The target is a PilZ domain protein from Tsuneonella.

Target sequence: MADERSEQRHPLDVWGYYRTSSGGKREVPIKDLSETGCRFYDKFSSLLPDMQISLRIETLGPFPATVRWQEDGYVGVEFEHRLYGPTFDHIRLRLSRQST

Starting minibinder sequence: GNEDEKWWLKEAKKQYLKTLKKIIKFFEKSKNPEAGEKLKEAKKLEEKIKNAKNAKEFMASLQKDYFIVYLAYLEIKEKEEKQ

Modelled complex:
């Protein structure tokens, strides 16, 4: 059934900026977002499951996140702490080119 | 791990404080009466972020406080740009 999908994911069009503890820095398009995680495209990504990143979404953050999967350049991350709902709404409704 | 939490907390403080100092400077220069009240809140938040000891404390409460200050900044900035 869809238990891991109980969190509603919203397609959106925003830039993410992540850093790794090893010094990696990447700018990536975020494809969808929930209060607990997001999916972004990271061509030729070196991110692996269980790696931690610091992810800034447009002008908000950074948010601590853990890589959960990577496939064909897409990376799914889970935020270490649920986003504050109004922060999530602001990203989706005011900052996204797709949802506004 | 504990090392990852310390790294993230240091990184987060750096970035949040950088943005918050920009907001504080804006409130200090603004002639909008609301900016004076929000400056007080922003400076209190700045000290809380500097003193945060772990990621859980940071995200559990300071994320909300930061967003509220950030929105006030956007609203006051928008009003001044229309004048």
């Amino acid at each position: 059934m869809a238990d891991e999908r109980s969190e509603q994911r919203h397609p959106l069009d925003v830039w993410g900026y992540y850093r790794t503890s090893s010094g990696g820095k990447r700018e990536v398009p975020i494809k969808d977002l929930s209060e607990t995680g997001c999916r972004f495209y990271d061509k030729f990504s070196s991110l692996l499951p269980d790696m931690q990143i610091s992810l800034r979404i447009e002008t908000l953050g950074p948010f601590p996140a853990t890589v959960r999967w990577q496939e064909d350049g897409y990376v799914g991350v889970e935020f270490e702490h649920r986003l504050y709902g109004p922060t999530f709404d602001h990203i989706r409704l005011r900052l996204s080119r797709q949802s506004t | 791990g504990n090392e990852d939490e310390k790294w993230w907390l240091k990184e987060a403080k750096k970035q949040y404080l950088k943005t918050l100092k920009k907001i504080i400077k804006f409130f200090e220069k603004s002639k909008n009466p609301e900016a004076g009240e929000k400056l007080k809140e922003a400076k209190k938040l700045e000290e809380k972020i500097k003193n945060a000891k772990n990621a859980k404390e940071f995200m559990a409460s300071l994320q909300k406080d930061y967003f509220i200050v950030y929105l006030a900044y956007l609203e006051i900035k928008e009003k001044e740009e229309k004048q």

All structures and outcomes here are computed predictions, and none has been measured in an experiment.

The first variant combines the binder mutations Q15E and Y73M, and it ranks better than the starting design. In helix 1, E15 rests against the target's P62 just as the glutamine does, while position 73 in helix 3 has no lasting contact with either side chain. Elsewhere, binder Y70 gains a hydrogen bond to target H90, and binder E11 stops packing against target R19. The improvement cannot be assigned to either mutation alone, and both enter the baseline, the best design so far.

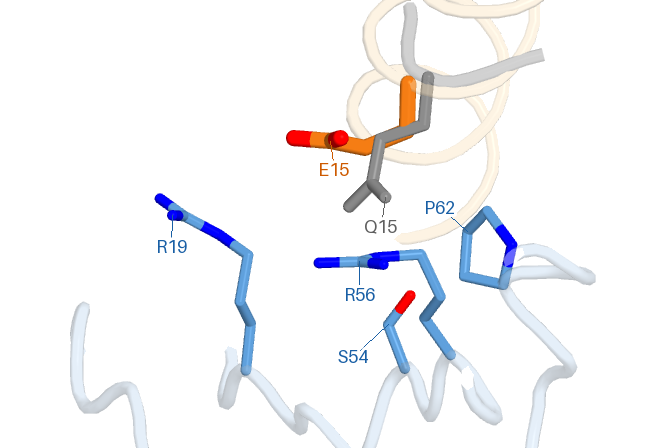
Q15E near target R19, S54, R56 and P62, with the old side chain in gray, the new one in orange and target residues in blue. Throughout, dashed lines are the polar contacts of just the one model drawn; the text follows the consensus of the predictions, so the two can differ.

W7E with K64F ranks far worse than the baseline. The binder's W7, in helix 1, lies across target R19 to S21 and Q52 to S54, and its K64, in helix 3, leans on target Y84. The variant cannot be placed reliably on the target. A small, charged glutamate is probably a poor substitute for the broad tryptophan ring, though K64F may share the blame.

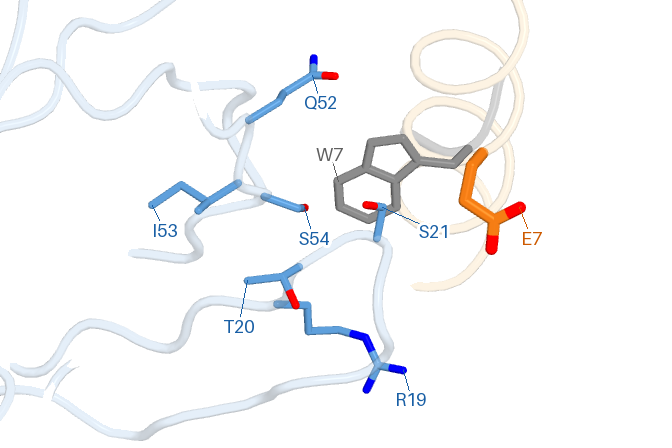
W7E laid onto the baseline's pose, beside target R19 to S21 and Q52 to S54.

Y70W, in helix 3, is predicted to diminish binding. The tyrosine hydrogen-bonds to target T59 and H90 and packs against both, as well as L60. Tryptophan retains the bond to T59 and the packing with L60 and H90, but gives up the rest. Binder W8 also shifts from target S54 and F63 toward E80. The larger ring seems to unsettle the fit, despite new polar contacts elsewhere.

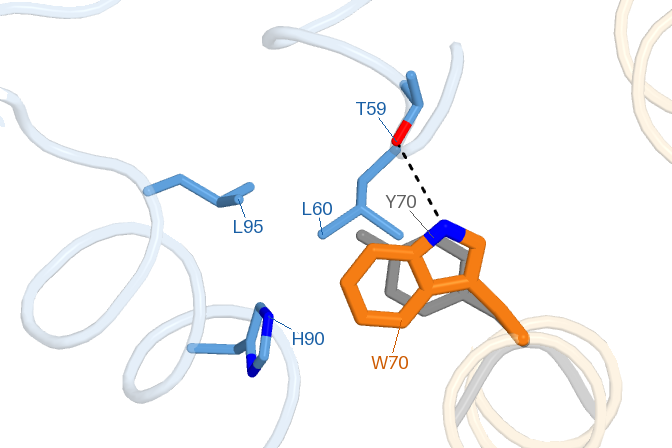
Y70W with target T59, L60, H90 and L95.

Also in helix 3, M59R ranks far worse. The methionine sits against target P64 and H81. Arginine keeps both neighbours and adds a salt bridge to target E80 and a hydrogen bond to H81, while binder Y70 loses its bond to target T59. The added contacts would suggest a gain, so one possible explanation is that they fail to repay the cost of partly burying a charge.

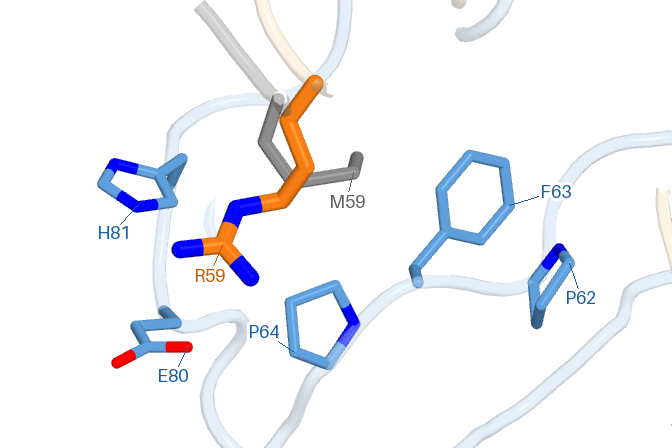
M59R among target P62, F63, P64, E80 and H81.

Pairing W7Q with Y70L sharply diminishes predicted binding, and no dependable binding arrangement emerges. Glutamine lacks the flat surface that binder W7 lays on the target strands around R19 and S54, and leucine cannot make binder Y70's hydrogen bonds to target T59 and H90. Either loss could account for the result.

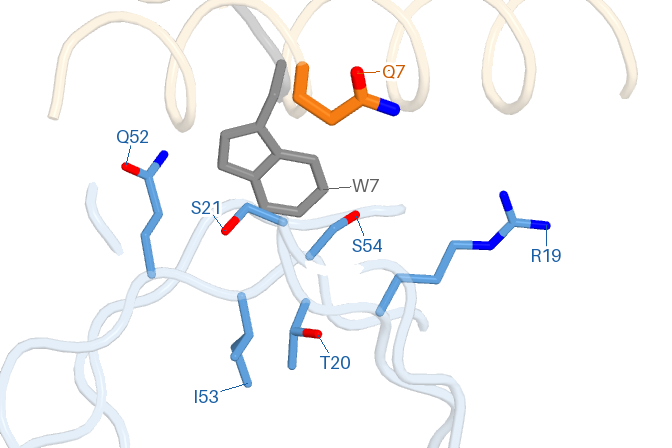
W7Q beside target R19, T20, S21, Q52, I53 and S54.

The variant carrying Q63N and F67Y, both in helix 3, ranks far worse. In the baseline, binder Q63 touches target F63 and Y84 and hydrogen-bonds to the Y84 backbone, while binder F67 nestles among target L60, Y84, P86, T87 and H90. With the mutations, the binder's position becomes uncertain. Asparagine may be too short to reach the backbone, or the added hydroxyl may fit badly at position 67.

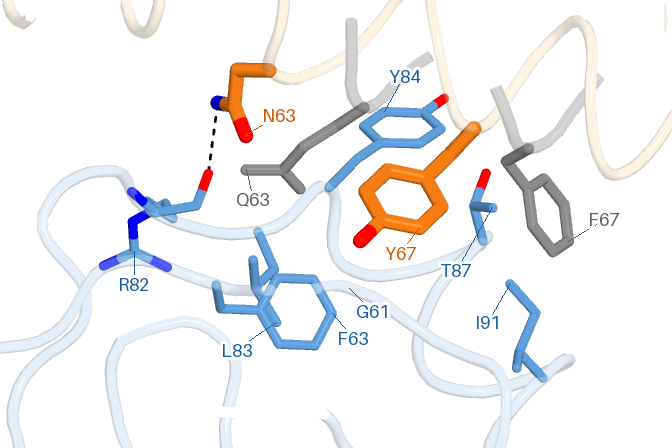
F67Y and Q63N with nearby target residues, including F63, L83, Y84 and T87.

Together, Y16N and K64R rank worse. The binder's Y16, in helix 1, covers the target loop at G61 and P62 and hydrogen-bonds to the P62 backbone. Asparagine bonds to the G61 backbone instead and loses the packing, whereas R64 meets target Y84 as the lysine does. This points toward position 16 as the cause, although the mutations are not separated.

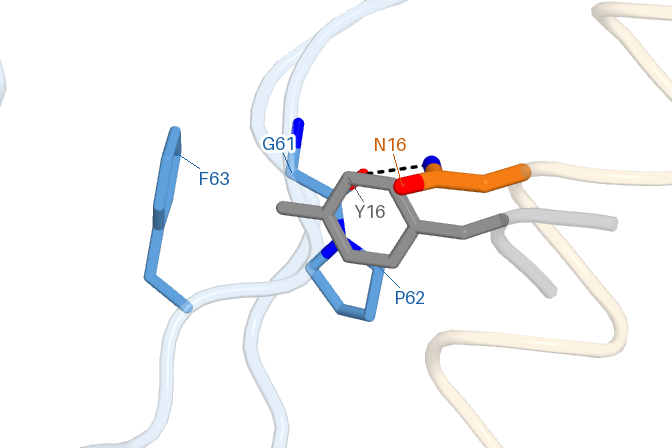
Y16N next to target G61, P62 and F63.

Y16F on its own is predicted to diminish binding greatly. The ring still lies on target G61 and P62, but without the hydroxyl there is no hydrogen bond to the P62 backbone. No other contact changes, which suggests that this bond is an important part of what tyrosine contributes.

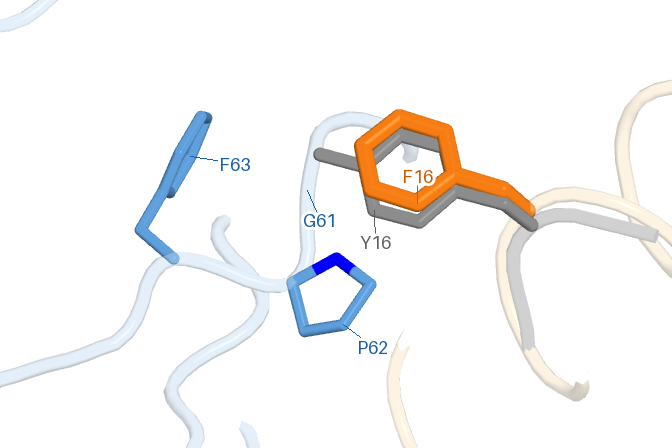
Y16F alongside target G61, P62 and F63.

With Y16M, the design ranks worse than the baseline. Methionine only grazes target G61, replacing neither the ring's packing nor its hydrogen bond. Binder W8 also loses target S54 and F63, and binder K56 loses target H81, while binder E15 gains a salt bridge to target R56. The contacts do not clearly explain why methionine costs less than phenylalanine.

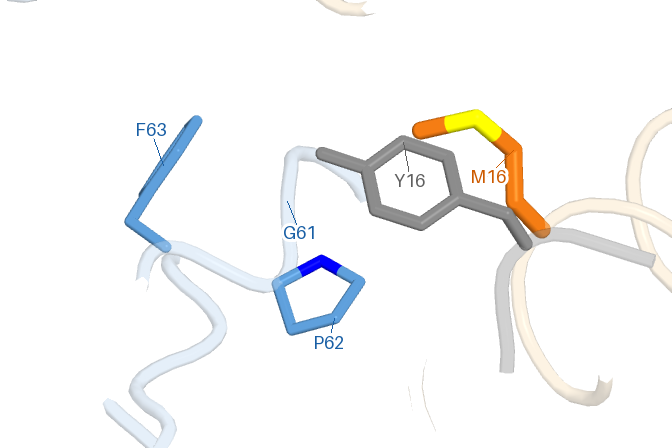
Y16M and the target's G61, P62 and F63.

A12R plus K56Q ranks far worse. The binder's A12, in helix 1, just brushes target P62, and its K56, in helix 3, lies against target H81. The variant has no trustworthy placement from which to read new contacts. There may be too little room for arginine at position 12, but an effect of replacing the lysine cannot be excluded.

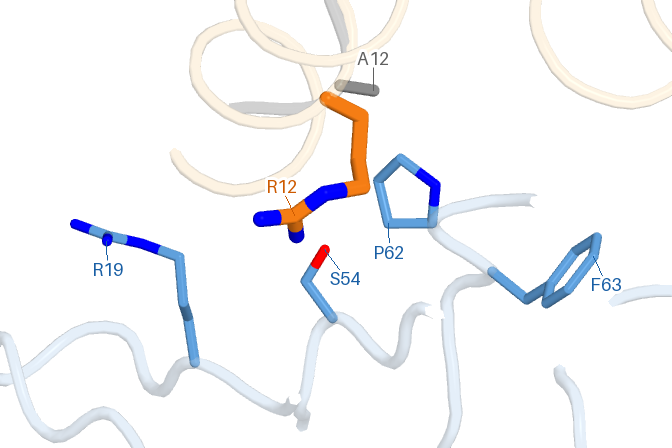
A12R superimposed on the baseline's pose, with target R19, S54, P62 and F63.

Combining Y16F with M59L greatly diminishes predicted binding. F16 again keeps its packing and lacks the bond to the target's P62 backbone. L59 holds on to target P64 but no longer reaches H81, which instead picks up contacts with binder A60 and the backbone of binder K56. Since Y16F alone already ranks far worse, this says little about leucine, except that it does not rescue the design.

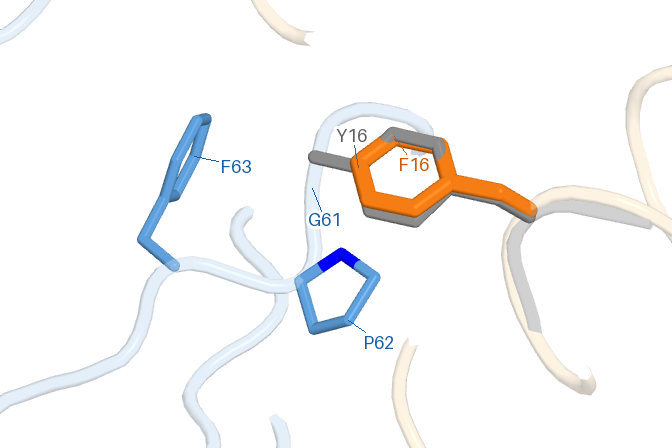
Y16F in the paired variant, near target G61, P62 and F63.

W8F, in helix 1, leaves the ranking essentially unchanged. Phenylalanine reproduces the tryptophan's packing against target S54, F63 and P64 and also touches P62, so a smaller aromatic ring appears sufficient here. With no clear gain, the baseline keeps W8.

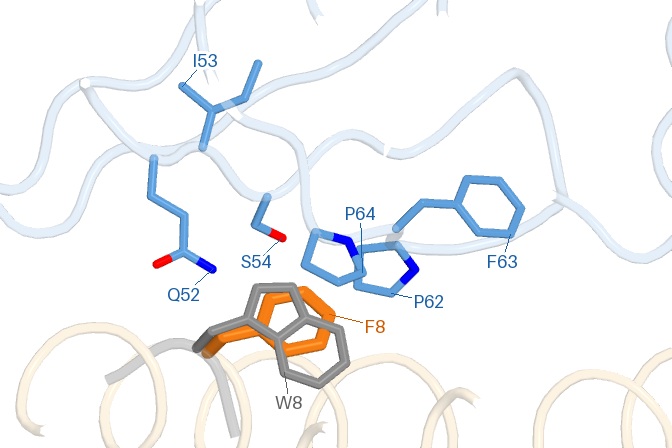
W8F with target Q52 to S54 and P62 to P64.

The F67E variant ranks far worse. Glutamate stays in contact with target Y84 and T87 and hydrogen-bonds to T87, but loses the phenylalanine's contacts with L60, P86 and H90. Binder K56 and M59 also come away from target H81. A likely reason is that a carboxylate is costly to strip of water on this partly nonpolar patch.

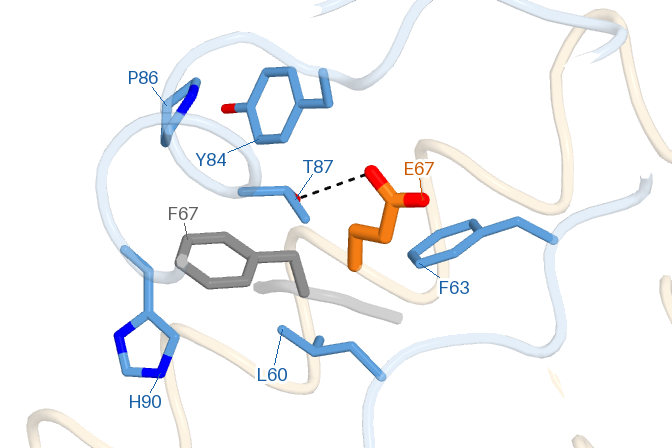
F67E among target L60, F63, Y84, P86, T87 and H90.

G1S together with F67V is predicted to boost binding. Position 1, at the binder's N terminus, has no stable target contact before or after. Valine keeps only target Y84 from the phenylalanine's partners, while binder L71 comes to rest on target H90 and binder E15 forms a salt bridge with target R19. A compact nonpolar side chain may let helix 3 settle differently without the charge that glutamate brings, though no variant isolates it. Both mutations join the baseline.

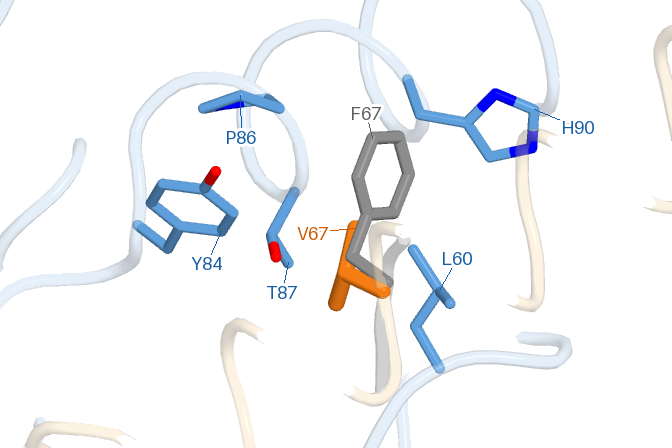
F67V with target L60, Y84, P86, T87 and H90.

Against this baseline, Y70F ranks far worse. Phenylalanine still meets target L60 and H90, but loses both the hydrogen bond and the packing with T59. As at binder position 16, the tyrosine hydroxyl appears to matter. This also fits the milder setback of Y70W, which preserves a bond to target T59.

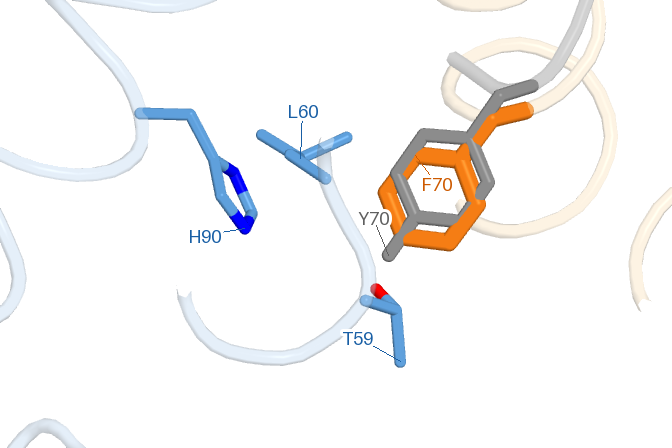
Y70F beside target T59, L60 and H90.

Introducing Y16R and A55L is expected to diminish binding severely, and the prediction leaves the binder's placement unresolved. Arginine replaces the tyrosine that fits target G61 and P62, and leucine adds bulk in helix 3 where alanine only skims target H81. The other variants at position 16 make the lost tyrosine a plausible cause, but A55L may contribute.

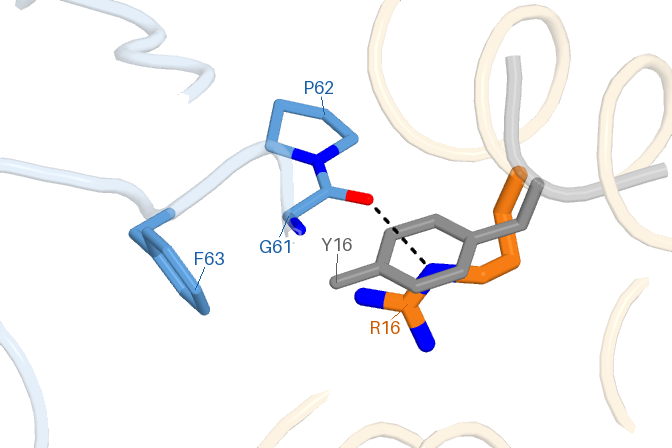
Y16R near target G61, P62 and F63.

D4F, early in helix 1, ranks better. Aspartate touches only target Q52, whereas phenylalanine extends to I53 and P64 as well. The backbone of binder S1 now hydrogen-bonds to target Q52 and binder M59 reaches target F63, while binder W7 gives up target I53. Exchanging a charge for a ring probably enlarges the nonpolar contact surface beside binder W7 and W8. The mutation is kept.

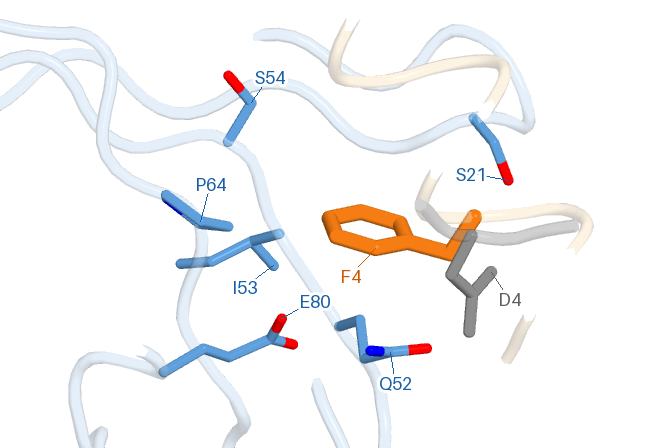
D4F with target S21, Q52, I53, S54, P64 and E80.

The best design overall carries G1S, D4F, Q15E, F67V and Y73M. It ranks far better than the starting design, and its interface is predicted with confidence.

Final sequence: SNEFEKWWLKEAKKEYLKTLKKIIKFFEKSKNPEAGEKLKEAKKLEEKIKNAKNAKEFMASLQKDYVIVYLAMLEIKEKEEKQ

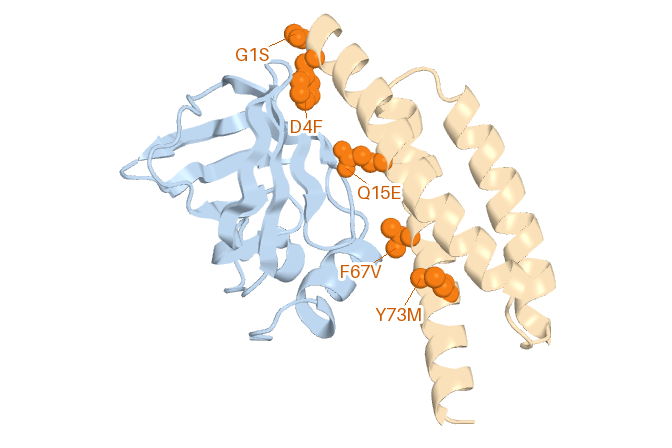
The whole final complex, with the target in pale blue, the binder in pale orange and side chains that differ from the start as orange spheres.

Against this target, the predictions favor a binder whose helix 1 lays aromatic rings on the strands around target R19, Q52 to S54 and P64. Binder F4, W7 and W8 fill that role, and phenylalanine serves about as well at position 8. Beside them, binder E11 and E15 form salt bridges with target R19, and E15 also with R56. Binder Y16 and Y70 each combine ring packing with a hydrogen bond to the target's T59 to P62 loop, and every variant that replaces either ranks worse or far worse. In helix 3, the favored side chains also include methionine at 59, against target F63, P64 and H81, and a nonpolar residue such as valine at 67, against target Y84 and P86.

The predictions argue against removing either tyrosine's hydroxyl, enlarging Y70 to tryptophan, or placing arginine at 59 or glutamate at 67, even though those charged residues make new polar contacts. Polar replacements for binder W7 and bulky ones for A12 or A55 also look unfavorable, although that evidence comes only from paired mutations.